The binder covered a surface of a NIPSNAP family protein from Actinomycetes that combined a helical face, rich in acidic side chains, with the adjoining β-strands. It was a 118-residue nanobody (VHH), and residues were numbered sequentially along each chain, not by an antibody scheme. All structures, and all judgments of whether binding rose, fell or held, were computed rather than measured.

Target sequence: MSAPDTHPPQLELRRYHAVSGRYEALLDRFEQHTLGLFTRHHMTSLGYWTPENEPDVLVYLLRHDGDPTENWAAFQDDPEWQRVKELTTADGPLTVSIESTFLRETRLNESLPA

Starting binder: QVQLVESGGGLVRPGGSLRLSCAASGSTSNIISMGWYRQAPGKQRELVARITISGTIYYADSVKGRFTISRDNAKNAVYLQMNSLKPEDTAVYYCNAGDLNLDGERYWGQGTQVTVSS

A model of the two together, with the target as the first chain:
Amino acid sequence: MSAPDTHPPQLELRRYHAVSGRYEALLDRFEQHTLGLFTRHHMTSLGYWTPENEPDVLVYLLRHDGDPTENWAAFQDDPEWQRVKELTTADGPLTVSIESTFLRETRLNESLPA
Amino acid sequence: QVQLVESGGGLVRPGGSLRLSCAASGSTSNIISMGWYRQAPGKQRELVARITISGTIYYADSVKGRFTISRDNAKNAVYLQMNSLKPEDTAVYYCNAGDLNLDGERYWGQGTQVTVSS
């Protein structure tokens, strides 16, 4: 038996700009469905925020176990997600735009106070 | 916007082969996977095969060993080689692509008919 591959977790910052008037519906979809589906697909939520001056924007940070490309592909092909997406966007999209940024650690993390 | 252009469908006898092609154009920089779904009349659309930009491949159990997906990264194109075709493979085959910056949406081609008849 070969030693297991260990890769450092990859962090992904995501920014969703909700369609005007649909921010609460976006949060509801996350709470009721998306959070659980992330866990199923090896994506751990680290936090969810809205910028003080951008009330229709949802910002969140994910930690990926394994390859983020594989995690997202499996998530997008999940029949439960496809059903949820279809139901929650039957009257139009929830988001205007989404941005994704993958993050690597800097040496500053080692310098953080305890 | 991403556009998907499919080709290669047709009529074939059982045991025959077809090769499907799909090319992506437009704003393709955030595509993370491409693949094929199929839909027979009266049935739900099902995932047949998928390949990610990192090269990881998925096949539905019903096609393993008979179908091969491949990708040409330079052309943003994906191919499905379908061998040992059976009547139950008859369906409309849809190229699709996943994108990091969509709200879980997939881009879809218009579909190409594959008919396997004895």
């Amino acid at each position: 038996m070969s030693a297991p591959d260990t890769h450092p977790p990859q962090l992904e910052l995501r920014r969703y700009h909700a369609v005007s008037g649909r921010y609460e519906a976006l949060l509801d979809r996350f709470e009721q469905h998306t959070l659980g589906l992330f866990t199923r697909h090896h994506m751990t939520s680290l936090g969810y925020w809205t910028p003080e001056n951008e009330p229709d924007v949802l910002v969140y940070l994910l930690r990926h176990d394994g390859d983020p490309t594989e995690n997202w592909a499996a998530f997008q092909d999940d029949p439960e997600w496809q059903r949820v997406k279809e139901l929650t966007t039957a009257d139009g999209p929830l988001t205007v735009s989404i941005e994704s940024t993958f993050l690597r650690e800097t040496r500053l993390n080692e310098s953080l106070p305890a | 916007q991403v556009q998907l252009v499919e080709s290669g469908g047709g009529l074939v006898r059982p045991g025959g082969s077809l090769r499907l092609s799909c090319a992506a154009s437009g704003s393709t920089s955030n595509i993370i996977s491409m693949g094929w779904y199929r839909q027979a009349p009266g049935k739900q659309r099902e995932l047949v095969a998928r390949i990610t930009i990192s090269g990881t491949i998925y096949y539905a159990d019903s096609v393993k060993g008979r179908f091969t997906i491949s990708r040409d990264n330079a052309k943003n194109a994906v191919y499905l080689q379908m061998n040992s075709l059976k009547p139950e493979d008859t369906a409309v085959y849809y190229c699709n692509a996943g994108d990091l910056n969509l709200d879980g949406e997939r881009y879809w081609g218009q579909g190409t008919q594959v008919t396997v008849s004895s």

Initially, the binder's Tyr37, Leu47, Arg50 and Arg106 converged on the target's Asp77. CDR2 lay along target residues 67–73, Ile32 of CDR1 rested against the target's Trp72, and CDR3 reached the strands and the target's Arg29 and Lys85. Each step mutated the best design so far, termed the incumbent.

## Step 1

Against the target, the S33D/I53V variant was predicted to perform far worse than the starting design. Ser33 (CDR1) and Ile53 (CDR2) had only grazed the target's Ala73 and Thr69, respectively, and the variant could not be docked reliably. An added carboxylate may have been unwelcome near this acidic helix.

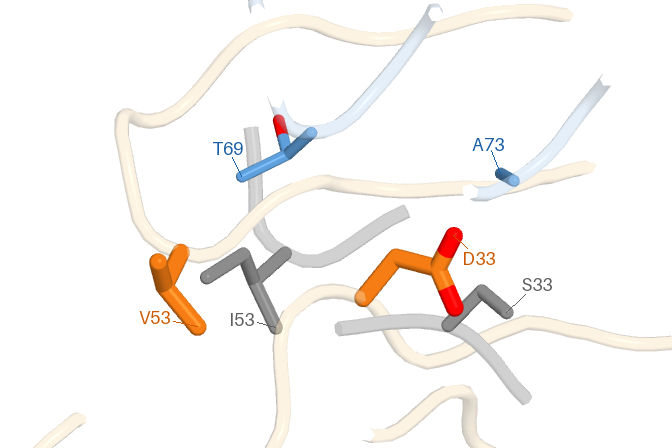
I53V and S33D beside the target's Thr69 and Ala73, with old side chains in gray, new ones in orange and target residues in blue. Each close-up shows one of several predicted models, with close polar atoms joined by dashes; the text goes by what most predictions agree on, which may be fewer bonds.

## Step 2

With S33G and N101S, binding was expected to decrease. Gly33 made no consistent contact, and in CDR3 Ser101 only brushed the target's Ile98, against which Asn101 had packed. The binder's Thr52 gained a hydrogen bond and packing with the target's Glu70, apparently too little to compensate.

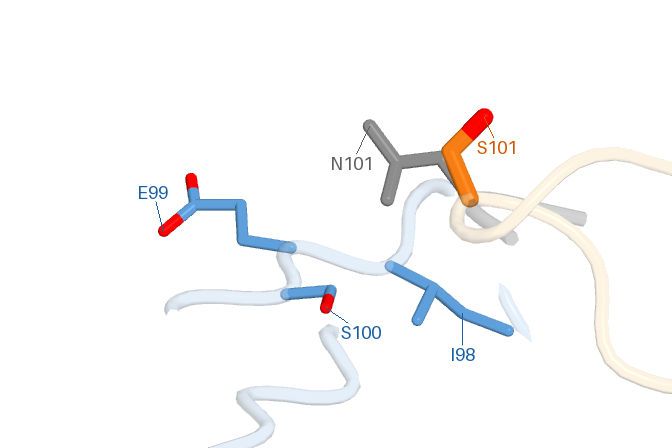
N101S with the target's Ile98, Glu99 and Ser100.

## Step 3

For T28I and R106K, the computed call was that binding went up, and this variant became the incumbent. Position 28 in CDR1 had no regular target contact with either residue, while Lys106 in CDR3 kept the arginine's salt bridge to the target's Asp77. Either cation evidently served, but the contacts did not explain the gain.

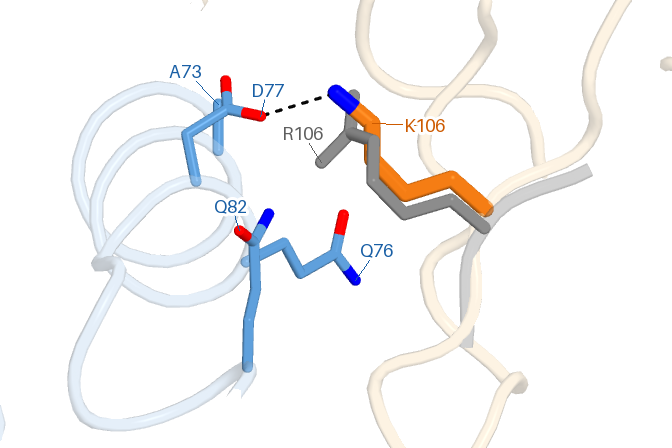
R106K with the target's Ala73, Gln76, Asp77 and Gln82.

## Step 4

Where L102F and D103V were made in CDR3, predicted affinity slipped, and the incumbent stood. Phe102 replaced a marginal leucine contact with packing against the target's Arg14, Trp72, Phe75, Gln76 and Ile98. Val103, however, gave up the aspartate's salt bridge to target Arg29 and its hydrogen bonds with Lys85 and Thr95. The polar losses may have outweighed the added packing.

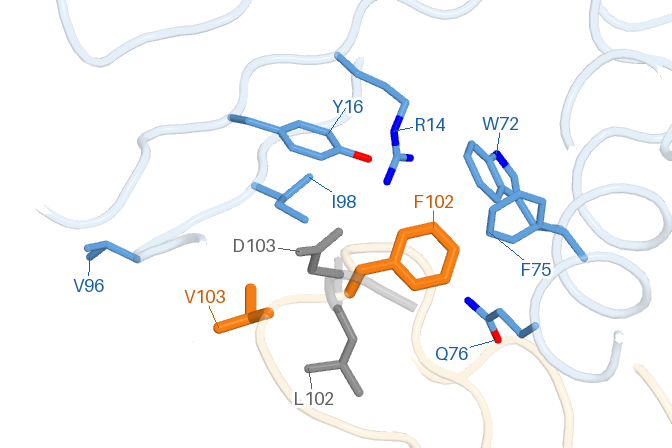
D103V and L102F near the target's Arg14, Trp72, Phe75 and Ile98, with the old binder laid onto the new pose.

## Step 5

The CDR2 mutations R50T and S54A sharply decreased modelled affinity. Arg50 had lain against the target's Ala73 and formed a salt bridge with Asp77, which the short, neutral threonine scarcely reached. Ala54 lacked the hydroxyl for a hydrogen bond to target Asp67. Two links to acidic residues thus vanished together, and CDR3 also lost packing against the target's Ile98 and Lys85.

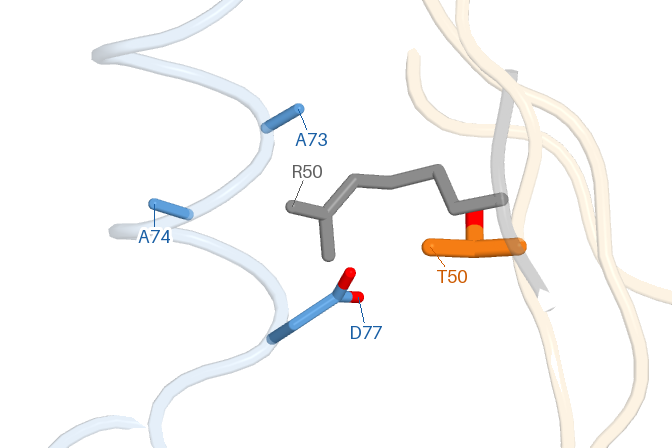
R50T with the target's Ala73, Ala74 and Asp77.

## Step 6

The R50N/G98I variant was predicted to perform far worse than the incumbent, and its placement on the target was uncertain. Asparagine could not supply the charge that Arg50 had paired with target Asp77. Isoleucine also added bulk in CDR3, where Gly98 had just touched the target's Gln76, so either mutation could have been responsible.

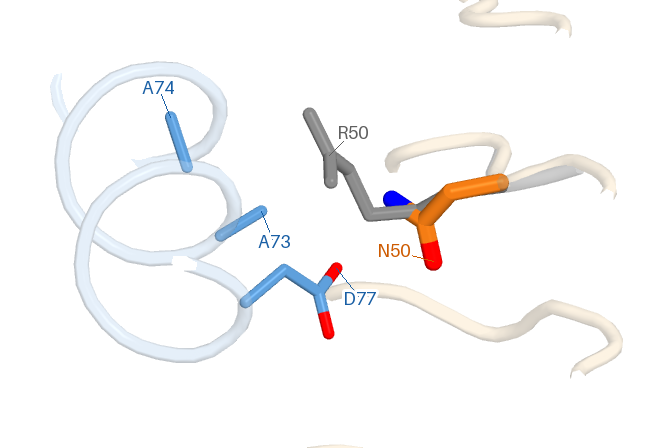
R50N near the target's Ala73, Ala74 and Asp77, with the variant laid onto the earlier pose.

## Step 7

Once I32N and N101M were introduced, binding was expected to fall steeply. The binder's Ile32 had packed against the target's Trp72, and its Asn101 against Ile98. No dependable complex emerged, but a polar amide was plausibly a poor substitute for a hydrocarbon beside the indole ring.

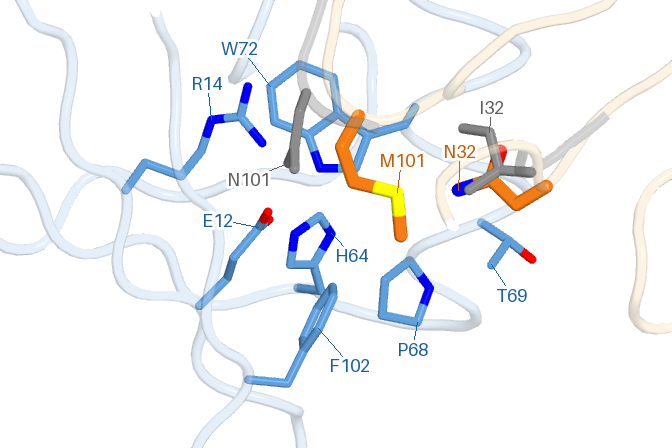
N101M and I32N near the target's Arg14, Thr69, Trp72 and Phe102, with the variant laid onto the earlier pose.

## Step 8

The prediction for I32T and T52N was that binding was far down. These mutations altered the CDR1 contact with target Trp72 and the CDR2 contact with Thr69, and the new contacts could not be assigned with confidence. Both reduced nonpolar surface, which may have loosened the fit against the helix.

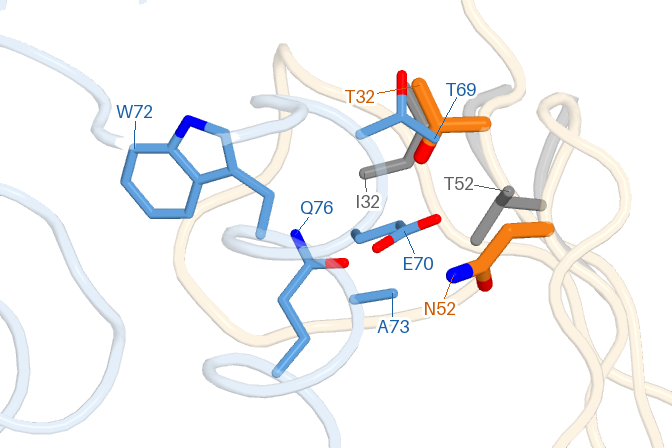
T52N and I32T with the target's Thr69, Glu70, Trp72 and Ala73.

## Step 9

With S33L, L100E and L102P, computed affinity dropped heavily, and no reliable binding mode was found. The binder's Leu100 had lain against the target's Trp72 and Ser100, with a backbone hydrogen bond to Arg14; Ser33 and Leu102 had made only slight contacts. Glutamate put a charge at a site of hydrophobic packing and proline constrained CDR3, either of which might have been disruptive.

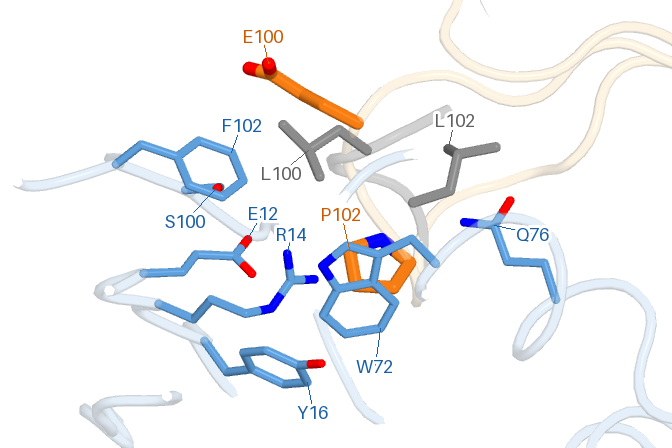
L102P and L100E near the target's Arg14, Trp72, Ser100 and Phe102, with the variant laid onto the earlier pose.

## Step 10

The combination I53T, S54T and D99F increased predicted affinity and was carried forward. Thr54 kept the hydrogen bond to target Asp67 and added packing against Asp67 and Thr69, while Thr53 touched Thr69 less than isoleucine had. Phe99 in CDR3 retained the backbone hydrogen bond to target Gln76 and removed a negative charge, possibly helpful against an acidic surface. The binder's Asp103 traded packing on target Lys85 for a salt bridge, and Asn101 lost its packing on Ile98. No single mutation could be credited.

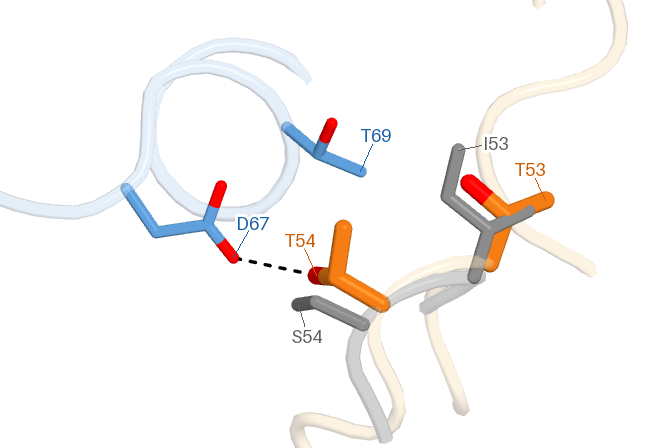
S54T and I53T with the target's Asp67 and Thr69.

## Step 11

The I32T/T54N/D103E variant was predicted to perform far worse than the new incumbent, and its orientation was unresolved. It disturbed the binder's contacts with target Trp72, with Asp67 and Thr69, and with Arg29 and Lys85, respectively. Glutamate preserved the charge of Asp103, but its extra length may not have fitted between those two basic residues.

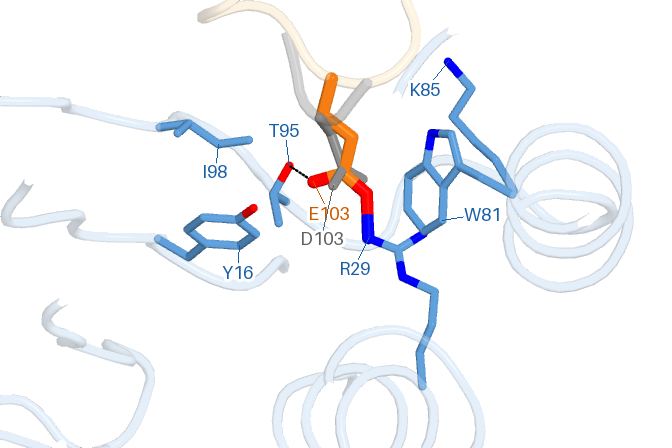
D103E with the target's Arg29, Lys85, Thr95 and Ile98.

## Step 12

With R50A and F99V, binding was expected to decrease greatly. Val99 kept the backbone hydrogen bond to target Gln76, but Ala50 lost all of the arginine's contacts, which by then included salt bridges to both Glu70 and Asp77. The binder's Thr52 and Thr54 formed new hydrogen bonds to Glu70, yet these neutral partners seemed unable to replace the cation.

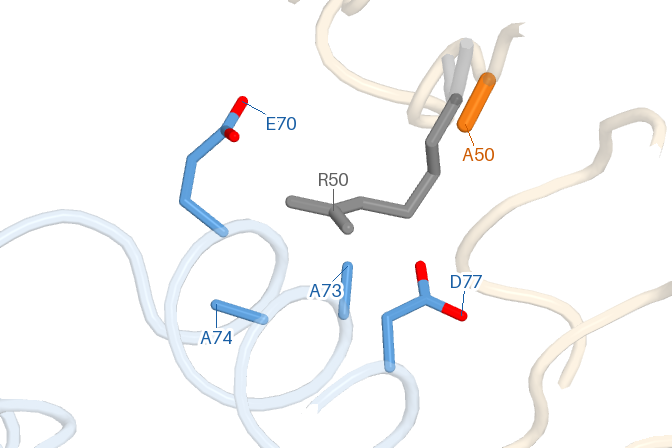
R50A with the target's Glu70, Ala73, Ala74 and Asp77.

## Step 13

For T53R, T54I and T56P, the computed call was a large drop in binding, with no trustworthy model of the complex. These CDR2 threonines had faced the target's Asp67, Thr69 and Glu70. Isoleucine removed the hydroxyl suited to Asp67, and proline may have distorted the loop beside Glu70.

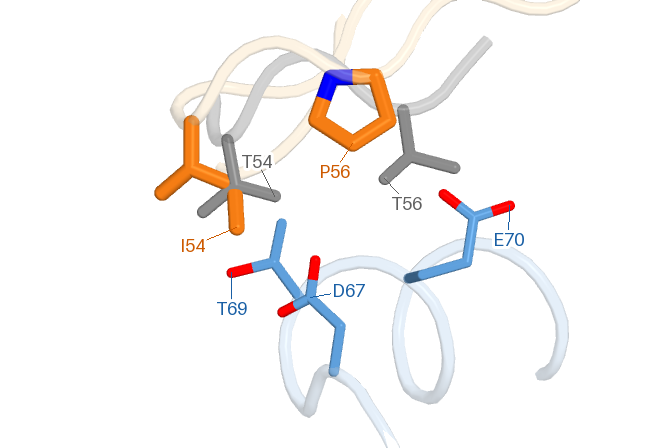
T54I and T56P with the target's Asp67, Thr69 and Glu70.

## Step 14

Where I32T and T53E were made, predicted affinity fell sharply, and the binder again could not be placed securely. Position 32 lost hydrophobic bulk beside the target's Trp72. Position 53, previously in slight contact with target Thr69, acquired a charge that nearby Asp67 and Glu70 might have repelled.

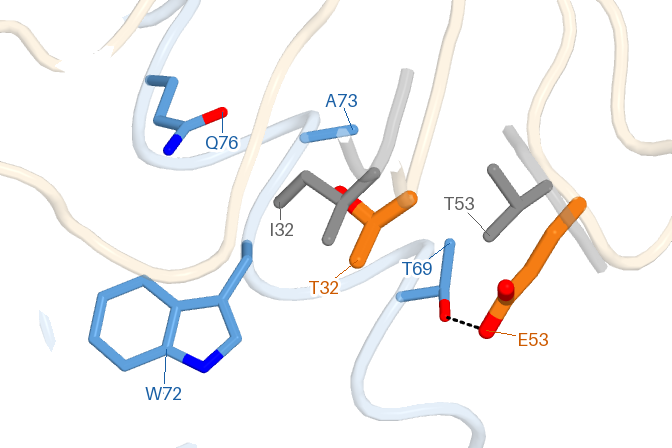
I32T and T53E with the target's Thr69, Trp72 and Ala73.

## Step 15

The T54K/G104T variant had lower modelled affinity than the incumbent. Lys54 exchanged a hydrogen bond to target Asp67 for a salt bridge and stayed against Thr69. In CDR3, Thr104 packed against the target's Trp81 and Lys85 but lost the glycine's backbone hydrogen bond to Trp81. The loop may have needed glycine's conformational freedom, although the two mutations were not separated.

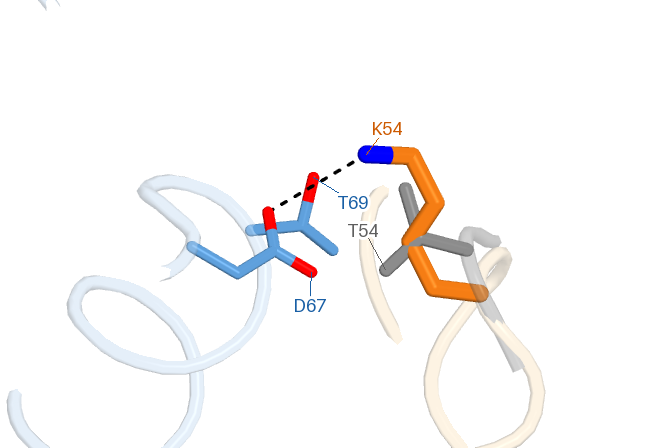
T54K with the target's Asp67 and Thr69.

## Step 16

The I28T/T54S variant was predicted to perform on par with the incumbent, which was retained. Position 28 remained without a regular contact. Ser54 gave up the threonine's packing but hydrogen-bonded to both Asp67 and Thr69 of the target, suggesting that either small hydroxyl side chain suited this site.

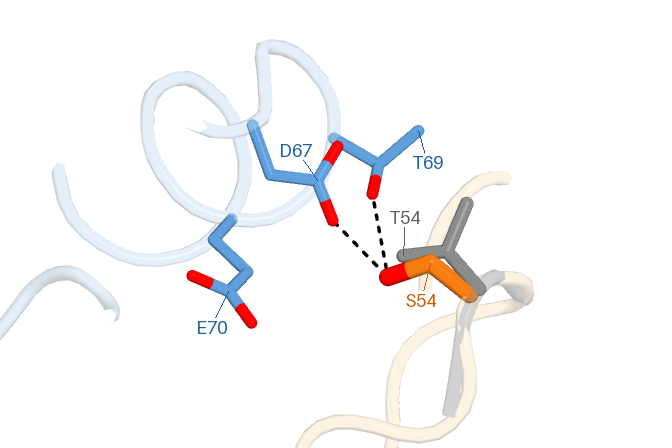
T54S with the target's Asp67, Thr69 and Glu70.

## Step 17

With I31L and L100I, binding was expected to increase, and the variant became the incumbent. Neither residue at CDR1 position 31 made a lasting contact. Ile100 kept the backbone hydrogen bond to target Arg14 and the packing against Trp72 and Ser100, and also reached Phe102. Its branched shape may have fitted this aromatic patch better, though an indirect effect of Leu31 remained possible.

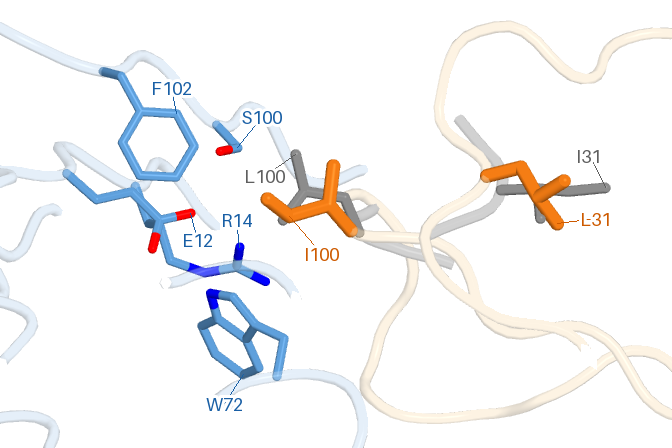
L100I and I31L with the target's Arg14, Trp72, Ser100 and Phe102.

## Step 18

The prediction for T53I and T56S was that binding stayed flat, so neither was adopted. Ile53 only skimmed the target's Thr69, as threonine had, and Ser56 still lay against Glu70. These CDR2 positions appeared to tolerate modest changes, although the binder's Ile100 lost its packing against target Ser100.

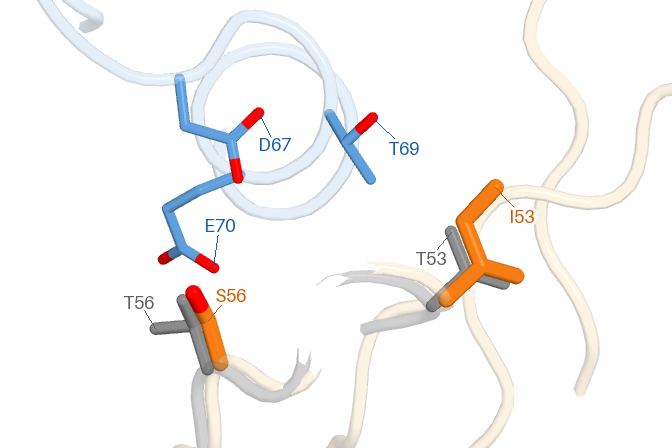
T56S and T53I with the target's Asp67, Thr69 and Glu70.

## Step 19

Where R50Q and G104N were made, computed affinity declined. Gln50 offered one hydrogen bond to target Asp77 in place of two salt bridges. Asn104 kept the backbone hydrogen bond to target Trp81, gained another hydrogen bond to Gln76, and packed against Trp72, Phe75, Gln76 and Trp81. These gains apparently did not offset the lost charge and reduced packing by the binder's Thr52, Thr54 and Ile100.

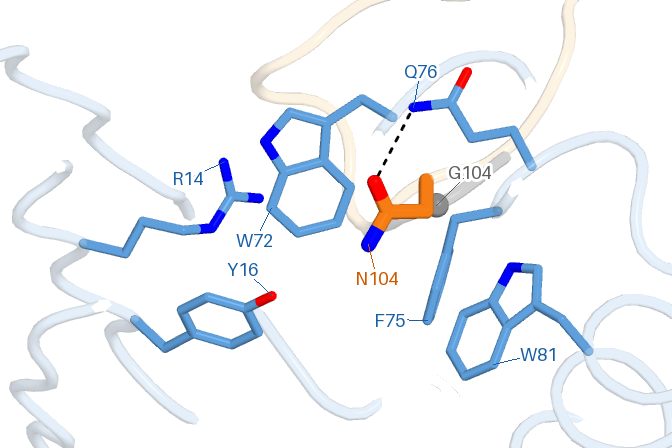
G104N with the target's Trp72, Phe75, Gln76 and Trp81.

## What the predictions favored

The best design was that of step 17, carrying T28I, I31L, I53T, S54T, D99F, L100I and R106K. It was predicted to bind far better than the starting design, with a confidently modelled interface.

Final binder: QVQLVESGGGLVRPGGSLRLSCAASGSISNLISMGWYRQAPGKQRELVARITTTGTIYYADSVKGRFTISRDNAKNAVYLQMNSLKPEDTAVYYCNAGFINLDGEKYWGQGTQVTVSS

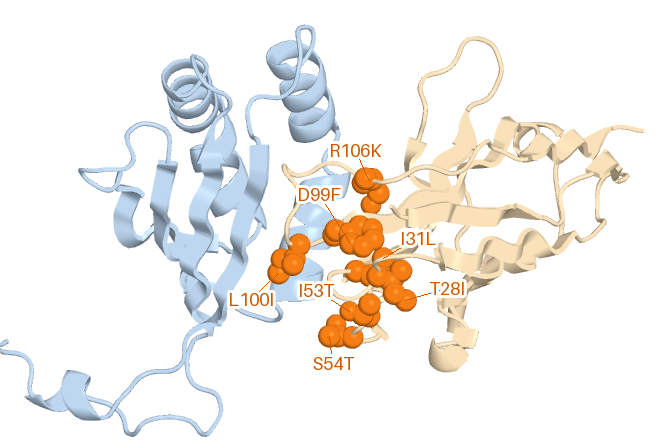
The final complex, with the target in pale blue, the binder in pale orange and side chains differing from the start as orange spheres.

Because mutations always came in groups, preferences at single positions remained inferences. On the acidic helix, the predictions favored arginine at binder position 50, bridging the target's Glu70 and Asp77, and a cation at 106, also facing Asp77. The binder's framework residues Tyr37 and Leu47, never mutated, completed that site. A small hydroxyl side chain at binder position 54 suited target Asp67.

Around the target's Trp72, the models favored aliphatic residues at binder positions 32 and 100, both isoleucine in the best design. At the basic edge, they favored the binder's Asp103 between target Arg29 and Lys85, with Gly104 and the untested Glu105 alongside. Phe99 was compatible with the backbone hydrogen bond to target Gln76.

The predictions argued against removing the charge of Arg50, making binder positions 32 or 100 polar, replacing Asp103 or Gly104, and adding acids or prolines at the loop positions tried. Extra contacts alone were a poor guide, since variants that gained packing while losing a salt bridge or backbone hydrogen bond were often predicted to bind more weakly.